# Minibinder design review: HTH hxlR-type domain-containing protein

The target is an HTH hxlR-type domain-containing protein.

Target sequence: MDRGNAFDPDCPTRVVLDRIGDKWTVLVIGALEDGPLRFTEVRTRIGGVAPKVLTQTLRAMERDGLLTRTVHAQVPPRVDYELTALGTSLTAPIAMLTDWAESHLTQILASREGYDAALDAR

Starting binder sequence: SEEKFLKRLDKIFKYLKGDPPLAFYILRRRAKKLMKAGKKELIKKLLKLFEKYFGKDNPEIQKAFEELKKKVKKYFKERQ

Every structure and outcome here is a computed view of the interface, and none comes from a laboratory measurement.

## Variant 1

After the binder edit Glu66 to Lys, predicted affinity holds at about the level of the starting design, which remains the current lead. Neither side chain at this helix 4 position keeps contact with the target, which probably explains why reversing the charge matters so little.

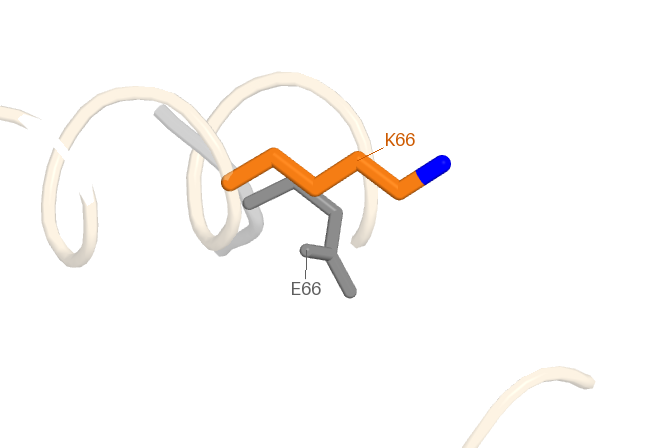
Glu66 to Lys, with the old side chain gray and the new one orange; target residues, blue in close-ups, are too distant to appear here. Dashes in these pictures mark polar contacts in a single prediction; the text follows the consensus of the predictions, so the two can differ.

## Variant 2

With Pro21 to Leu, Phe24 to Gln and Arg30 to Lys, all in helix 2, the variant is predicted to bind more weakly than the current lead. Leu21 keeps target Trp24 and exchanges Gly48 for Leu27, Ile46 and Gly47. Gln24 stays marginal, and Lys30 preserves the salt bridges to target Asp99 and Glu102. Elsewhere, binder Asp19 stops packing against target Lys23, and binder Arg28 loses its hydrogen bond to the target's Gly30 backbone. No single edit can be blamed.

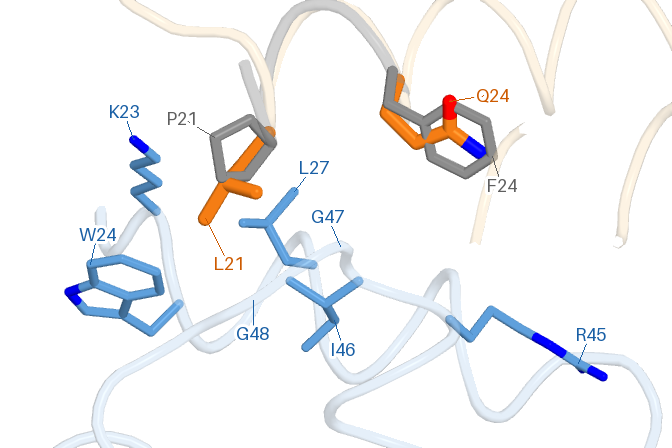
Pro21 to Leu and Phe24 to Gln, with target Trp24, Leu27 and Arg45 through Gly48.

## Variant 3

Following Ile12 to Asn, Pro21 to Thr and Arg28 to Asn, the modelled complex shows severely impaired binding. Asn28 gives up all of arginine's contacts, including salt bridges to target Glu33 and Asp34. In helix 1, Asn12 keeps target Leu105 but loses Glu102. Thr21 leaves target Trp24 and gains a hydrogen bond to the Gly47 backbone, which apparently cannot offset the losses.

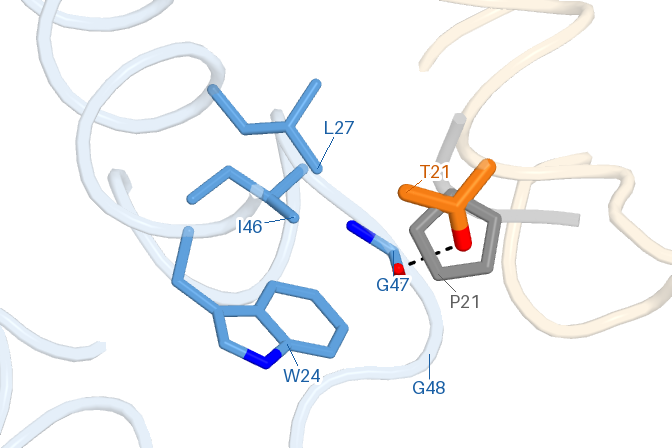
Pro21 to Thr, with target Trp24, Leu27 and Ile46 through Gly48.

## Variant 4

The binder takes Arg8 to His, Leu22 to Ala and Ile26 to His, and predicted affinity falls far below the current lead's. In the lead, Ile26 rests against target Glu102, while binder Arg8 and Leu22 only graze the target. The variant cannot be placed reliably, so a loss of hydrophobic surface on helix 2 is only a possible explanation.

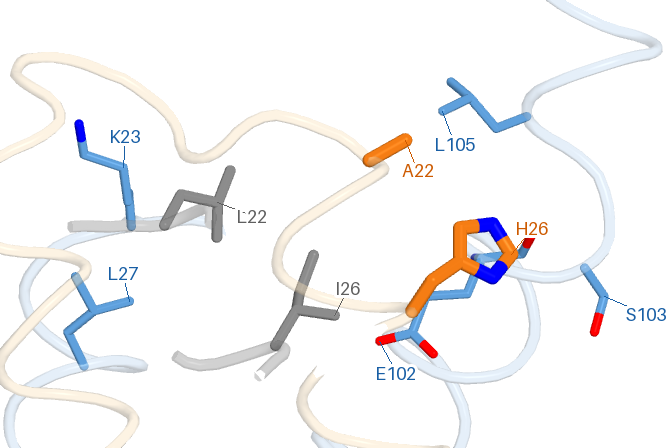
Ile26 to His and Leu22 to Ala, overlaid on the earlier design's pose, with target Lys23, Leu27 and Glu102.

## Variant 5

The Tyr15 to Phe variant behaves in prediction much like the current lead and is not adopted. The helix 1 ring still lies against target Leu105 and Leu109, and packing replaces the hydrogen bond to target Arg112. The hydroxyl appears dispensable.

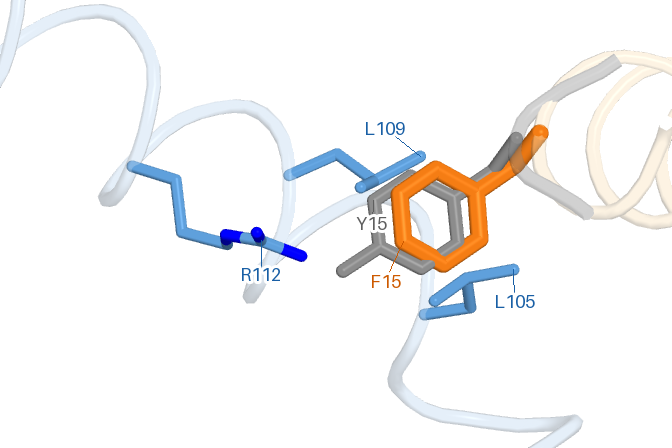
Tyr15 to Phe, with target Leu105, Leu109 and Arg112.

## Variant 6

Predicted affinity after Arg30 to Val drops sharply relative to the current lead. Arginine forms salt bridges from helix 2 to target Asp99 and Glu102, whereas valine hardly reaches Glu102. This lone edit suggests that the acidic patch needs a longer, polar partner.

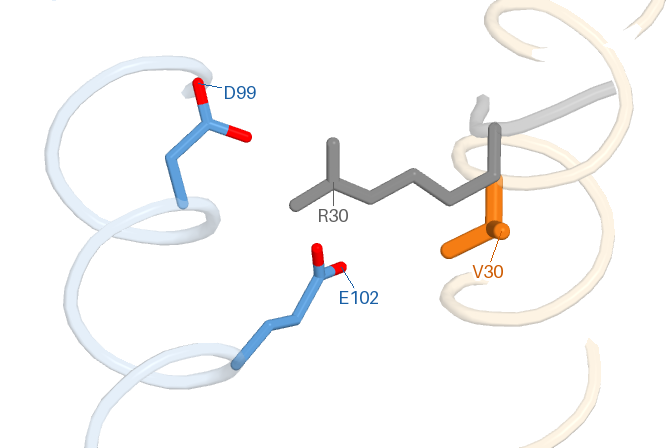
Arg30 to Val, with target Asp99 and Glu102.

## Variant 7

The Lys32 to Thr variant and the current lead are predicted to bind about equally, so lysine stays. Threonine loses the salt bridges to target Glu33 and Asp34, and binder Asp19 no longer packs against target Lys23. These bridges seem to add little, perhaps because water competes for the charges.

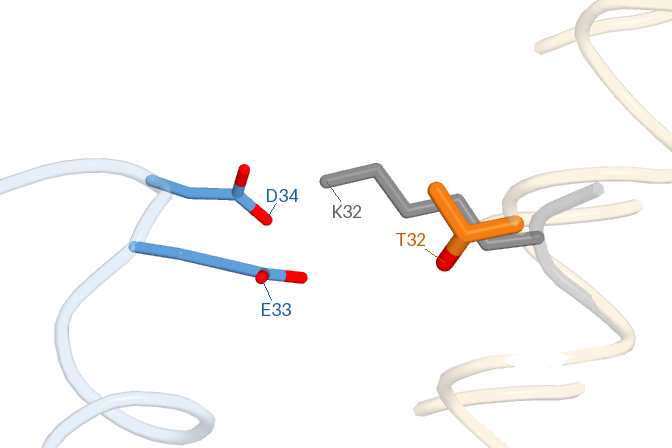
Lys32 to Thr, with target Glu33 and Asp34.

## Variant 8

Following Tyr15 to Met, Pro21 to Gln and Tyr25 to Val, computed binding is greatly impaired. No dependable pose emerges. The edits remove the rings that meet target Leu105 and Leu109 (binder Tyr15) and target Val26 and Leu27 (binder Tyr25). Lost aromatic packing is a plausible cause, but this variant cannot separate it from the proline edit.

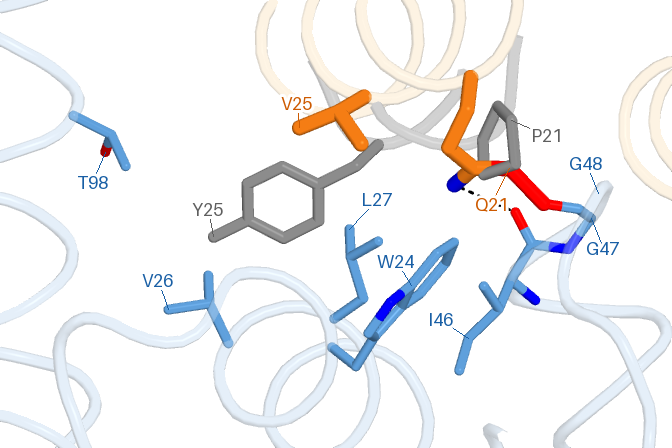
Pro21 to Gln and Tyr25 to Val, with target Trp24, Val26, Leu27 and Ile46 through Gly48.

## Variant 9

With Pro21 to Gln alone, predicted affinity increases, and the variant becomes the current lead. Glutamine retains proline's packing against target Trp24 and Gly48, adds Ile46 and Gly47, and hydrogen bonds to the backbone of both glycines. Glycine leaves its backbone accessible, so a long side chain ending in an amide probably suits this loop. The result also points to the tyrosine edits as the likelier problem in variant 8.

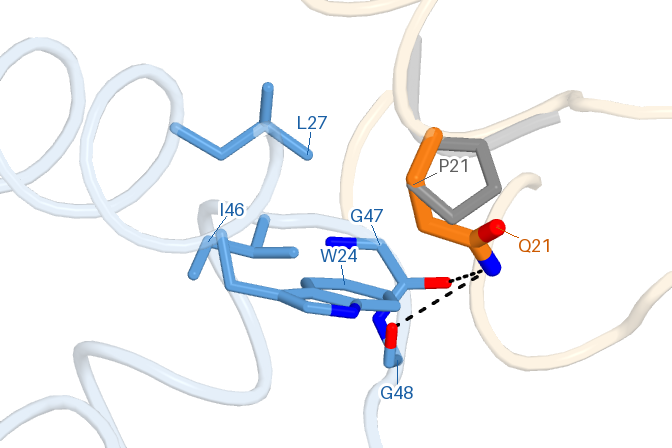
Pro21 to Gln, with target Trp24, Leu27 and Ile46 through Gly48.

## Variant 10

Combining Ile12 to Val, Arg29 to Ser and Glu67 to Ile gives a weaker predicted binder than the current lead. Val12 keeps isoleucine's partners, but Ser29 loses target Thr98 and the salt bridges to Asp99 and Glu102, and Ile67 loses the bridge to target Arg45. Binder Tyr25 gains target Gly30, while binder Gln21 stops packing against target Gly48. The missing charge pairs are likely contributors, though no edit is isolated.

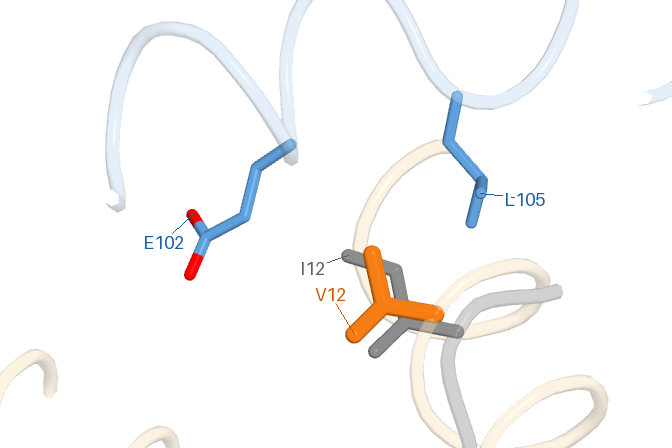
Ile12 to Val, with target Glu102 and Leu105.

## Variant 11

After Leu22 to Met, expected affinity is roughly maintained, and the current lead stands. Methionine settles against target Lys23 and Leu27, which leucine only brushes, while binder Gln21 loses its packing against target Gly48. The gain and loss may cancel, or both may be minor.

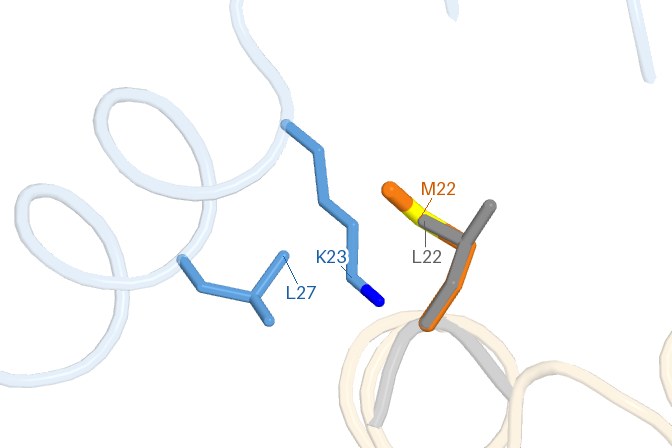
Leu22 to Met, with target Lys23 and Leu27.

## Variant 12

Carrying Ile26 to Asn, Arg29 to Glu and Ala64 to Gln, the variant is predicted to bind far more weakly than the current lead. Its placement is too uncertain to assign contacts. In the lead, Ile26 and Arg29 both meet target Glu102, and Ala64 skims the target near Arg45. Glu29 would face target Asp99 and Glu102, making charge repulsion one plausible cause.

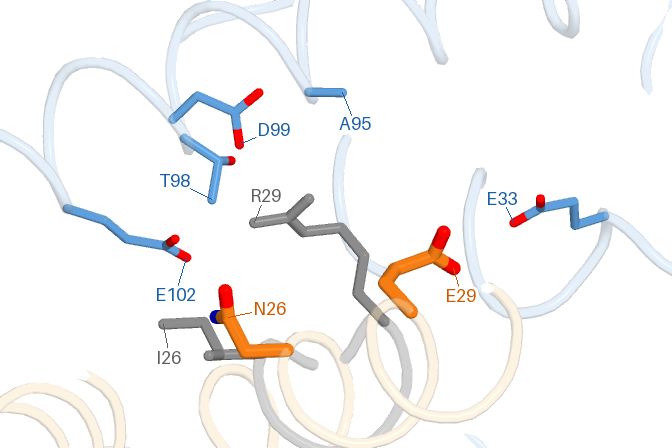
Arg29 to Glu and Ile26 to Asn, with target Thr98, Asp99 and Glu102.

## Variant 13

Following Tyr25 to His, Glu60 to Phe and Lys71 to Asn, the modelled complex shows impaired binding. The smaller, more polar His25 keeps target Leu27 but loses Val26. On helix 4, Phe60 and Asn71 give up salt bridges to target Arg43 and Asp34, respectively. Binder Gln21 also stops packing against target Gly48. Any of these losses could contribute.

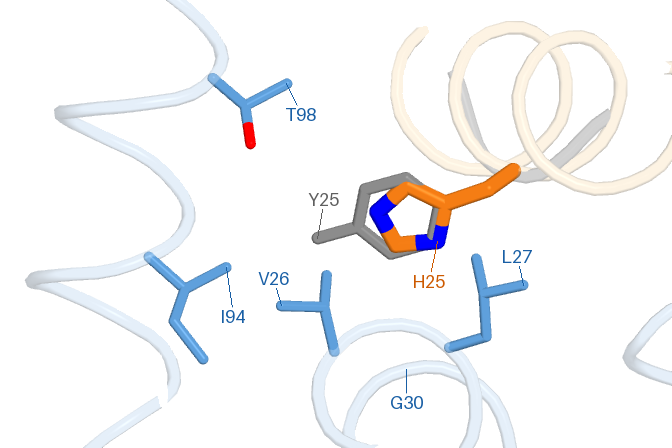
Tyr25 to His, with target Val26, Leu27, Gly30, Ile94 and Thr98.

## Variant 14

The binder takes Phe24 to Glu, and predicted affinity decreases steeply from the current lead's. Phenylalanine only skirts target Arg45 and Ile46, and glutamate only Arg45, so direct contacts explain little. However, binder Gln21 loses packing against target Gly48, binder Arg28 its hydrogen bond to target Gly30, and binder Glu60 its salt bridge to target Arg43. A charge here may disturb the hydrophobic packing that positions these side chains.

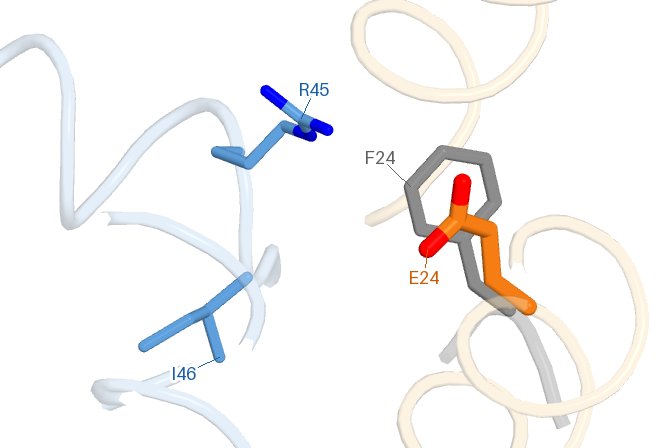
Phe24 to Glu, with target Arg45 and Ile46.

## Variant 15

The variant with Arg29 to His, Glu60 to Thr and Ile61 to Asn is modelled as a poorer binder than the current lead. His29 meets target Ala95 and Thr98, but a hydrogen bond to Asp99 replaces arginine's salt bridges. Thr60 loses the bridge to target Arg43, and Asn61 scarcely reaches target Gly47. New contacts from binder Tyr25 to target Thr98 and from binder Ala64 to target Arg45 apparently do not compensate.

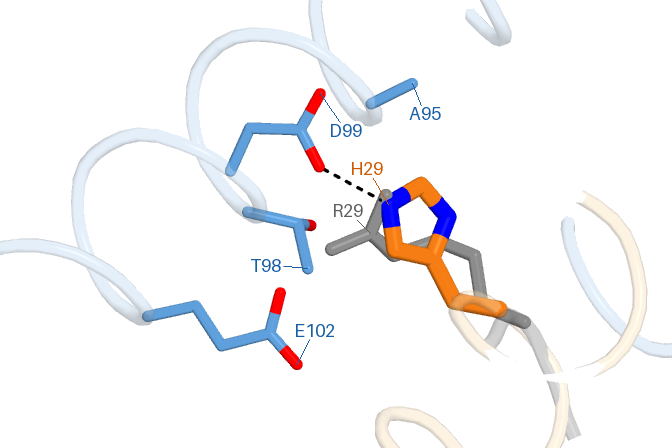
Arg29 to His, with target Ala95, Thr98, Asp99 and Glu102.

## Variant 16

Predicted affinity following Leu22 to Met, Arg30 to His and Lys48 to Glu increases, and all three edits enter the current lead. Met22 repeats the contact changes of variant 11, where it makes no clear difference alone. His30 trades the salt bridges to target Asp99 and Glu102 for packing and a hydrogen bond with Glu102, suggesting that a polar contact can suffice here. Binder Glu48, on helix 3, has no lasting target contact. The source of the gain is unresolved.

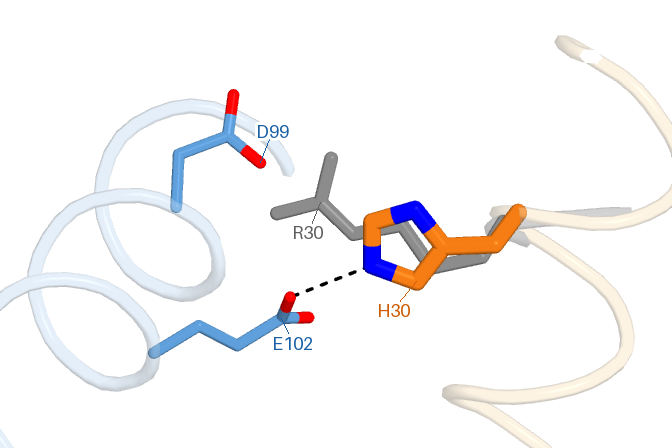
Arg30 to His, with target Asp99 and Glu102.

## Variant 17

With Tyr15 to Phe on this background, the variant and the current lead are expected to bind about the same, and tyrosine stays. The hydrogen bond to target Arg112 disappears while packing against Leu105 and Leu109 persists, again suggesting that the ring matters more than its hydroxyl.

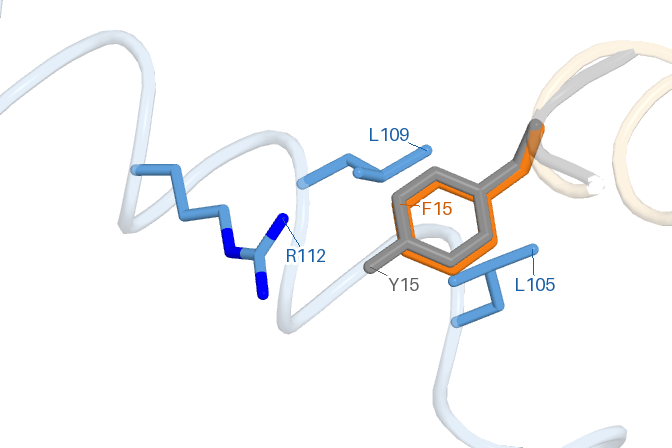
Tyr15 to Phe, with target Leu105, Leu109 and Arg112.

## Variant 18

Following Phe24 to Ile, Lys63 to Arg and Lys71 to Ser, the complex shows improved predicted binding, and the variant becomes the current lead. The edited residues' own contacts do not explain this: Ile24 stays marginal, Arg63 eases off target Thr44, and Ser71 loses the salt bridge to target Asp34. Elsewhere, binder Tyr25 and Ile26 gain packing against target Gly30 and Glu102, respectively, and binder Arg28 shifts its hydrogen bond from the backbone of target Gly30 to that of Arg45. Helix 2 may be seating better, though no one edit can take the credit.

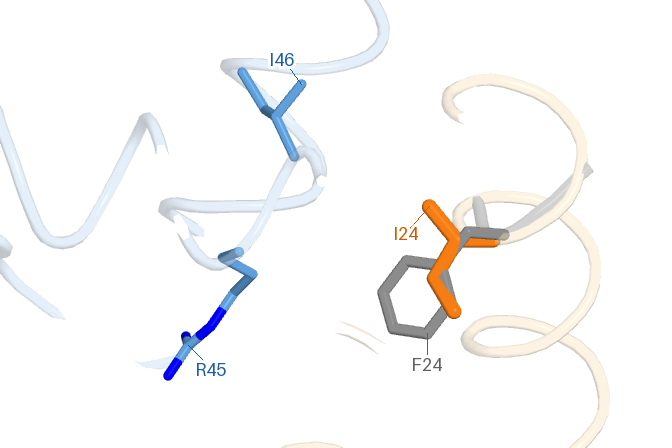
Phe24 to Ile, with target Arg45 and Ile46.

## Variant 19

With Ile26 to Lys, Glu60 to Tyr and Arg63 to Leu, computed affinity decreases relative to the current lead. Lys26 replaces packing against target Glu102 with a salt bridge and hydrogen bonds to the target's Thr98 backbone. Tyr60 lies against target Gly47 and Gly48 but loses the Arg43 bridge, and Leu63 remains peripheral. The new polar contacts may not repay the lost packing and charge pair.

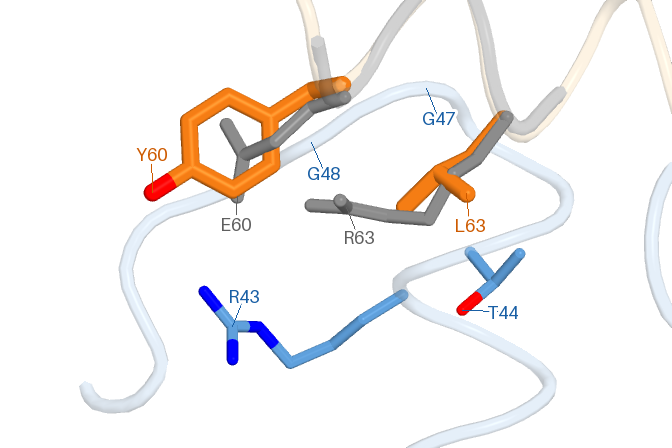
Glu60 to Tyr and Arg63 to Leu, with target Arg43, Thr44, Gly47 and Gly48.

## The resulting design

Variant 18 is the best design overall, with a confidently modelled interface and far better predicted binding than the start. It carries Pro21 to Gln, Leu22 to Met, Phe24 to Ile, Arg30 to His, Lys48 to Glu, Lys63 to Arg and Lys71 to Ser.

Final binder sequence: SEEKFLKRLDKIFKYLKGDPQMAIYILRRHAKKLMKAGKKELIKKLLELFEKYFGKDNPEIQRAFEELKKSVKKYFKERQ

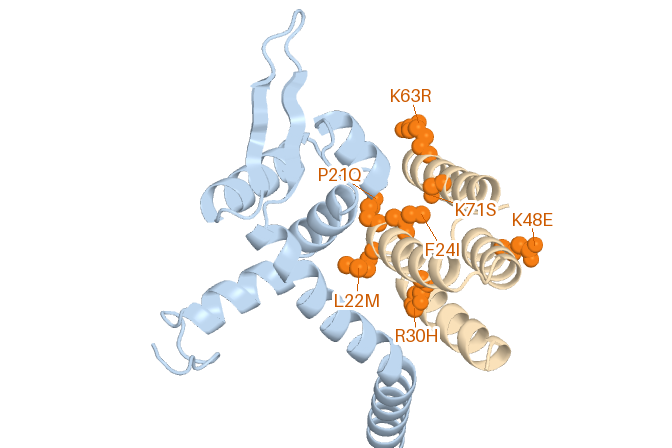
The whole final complex, with the target pale blue, the binder pale orange and side chains that differ from the start as orange spheres.

## What this target wants from a binder

The predictions favor an interface built around binder helix 2. The clearest gain is glutamine at position 21, which packs against target Trp24 and bonds to the Gly47 and Gly48 backbone. Binder position 30 appears to need a polar side chain that reaches target Glu102, such as histidine or arginine. Position 24 fares best when hydrophobic, despite its slight contact with the target.

On evidence from combined edits only, the predictions also favor keeping binder Tyr25 against target Val26 and Leu27, binder Ile26 against target Glu102, and binder Arg28, which ends up beside target Arg45. The same holds for helix 4's Glu60 and Glu67, which pair with target Arg43 and Arg45. Every variant replacing binder Arg29 fares worse, although it is not among the final design's contacts. On helix 1, Ile12 and either aromatic tried at position 15 cover target Leu105.

The predictions argue most directly against an acid at binder position 24 and a short hydrophobic residue at 30, and more tentatively against an acid at 29. Salt bridges from binder positions 32 and 71 appear expendable, and added contacts alone do not ensure tighter predicted binding.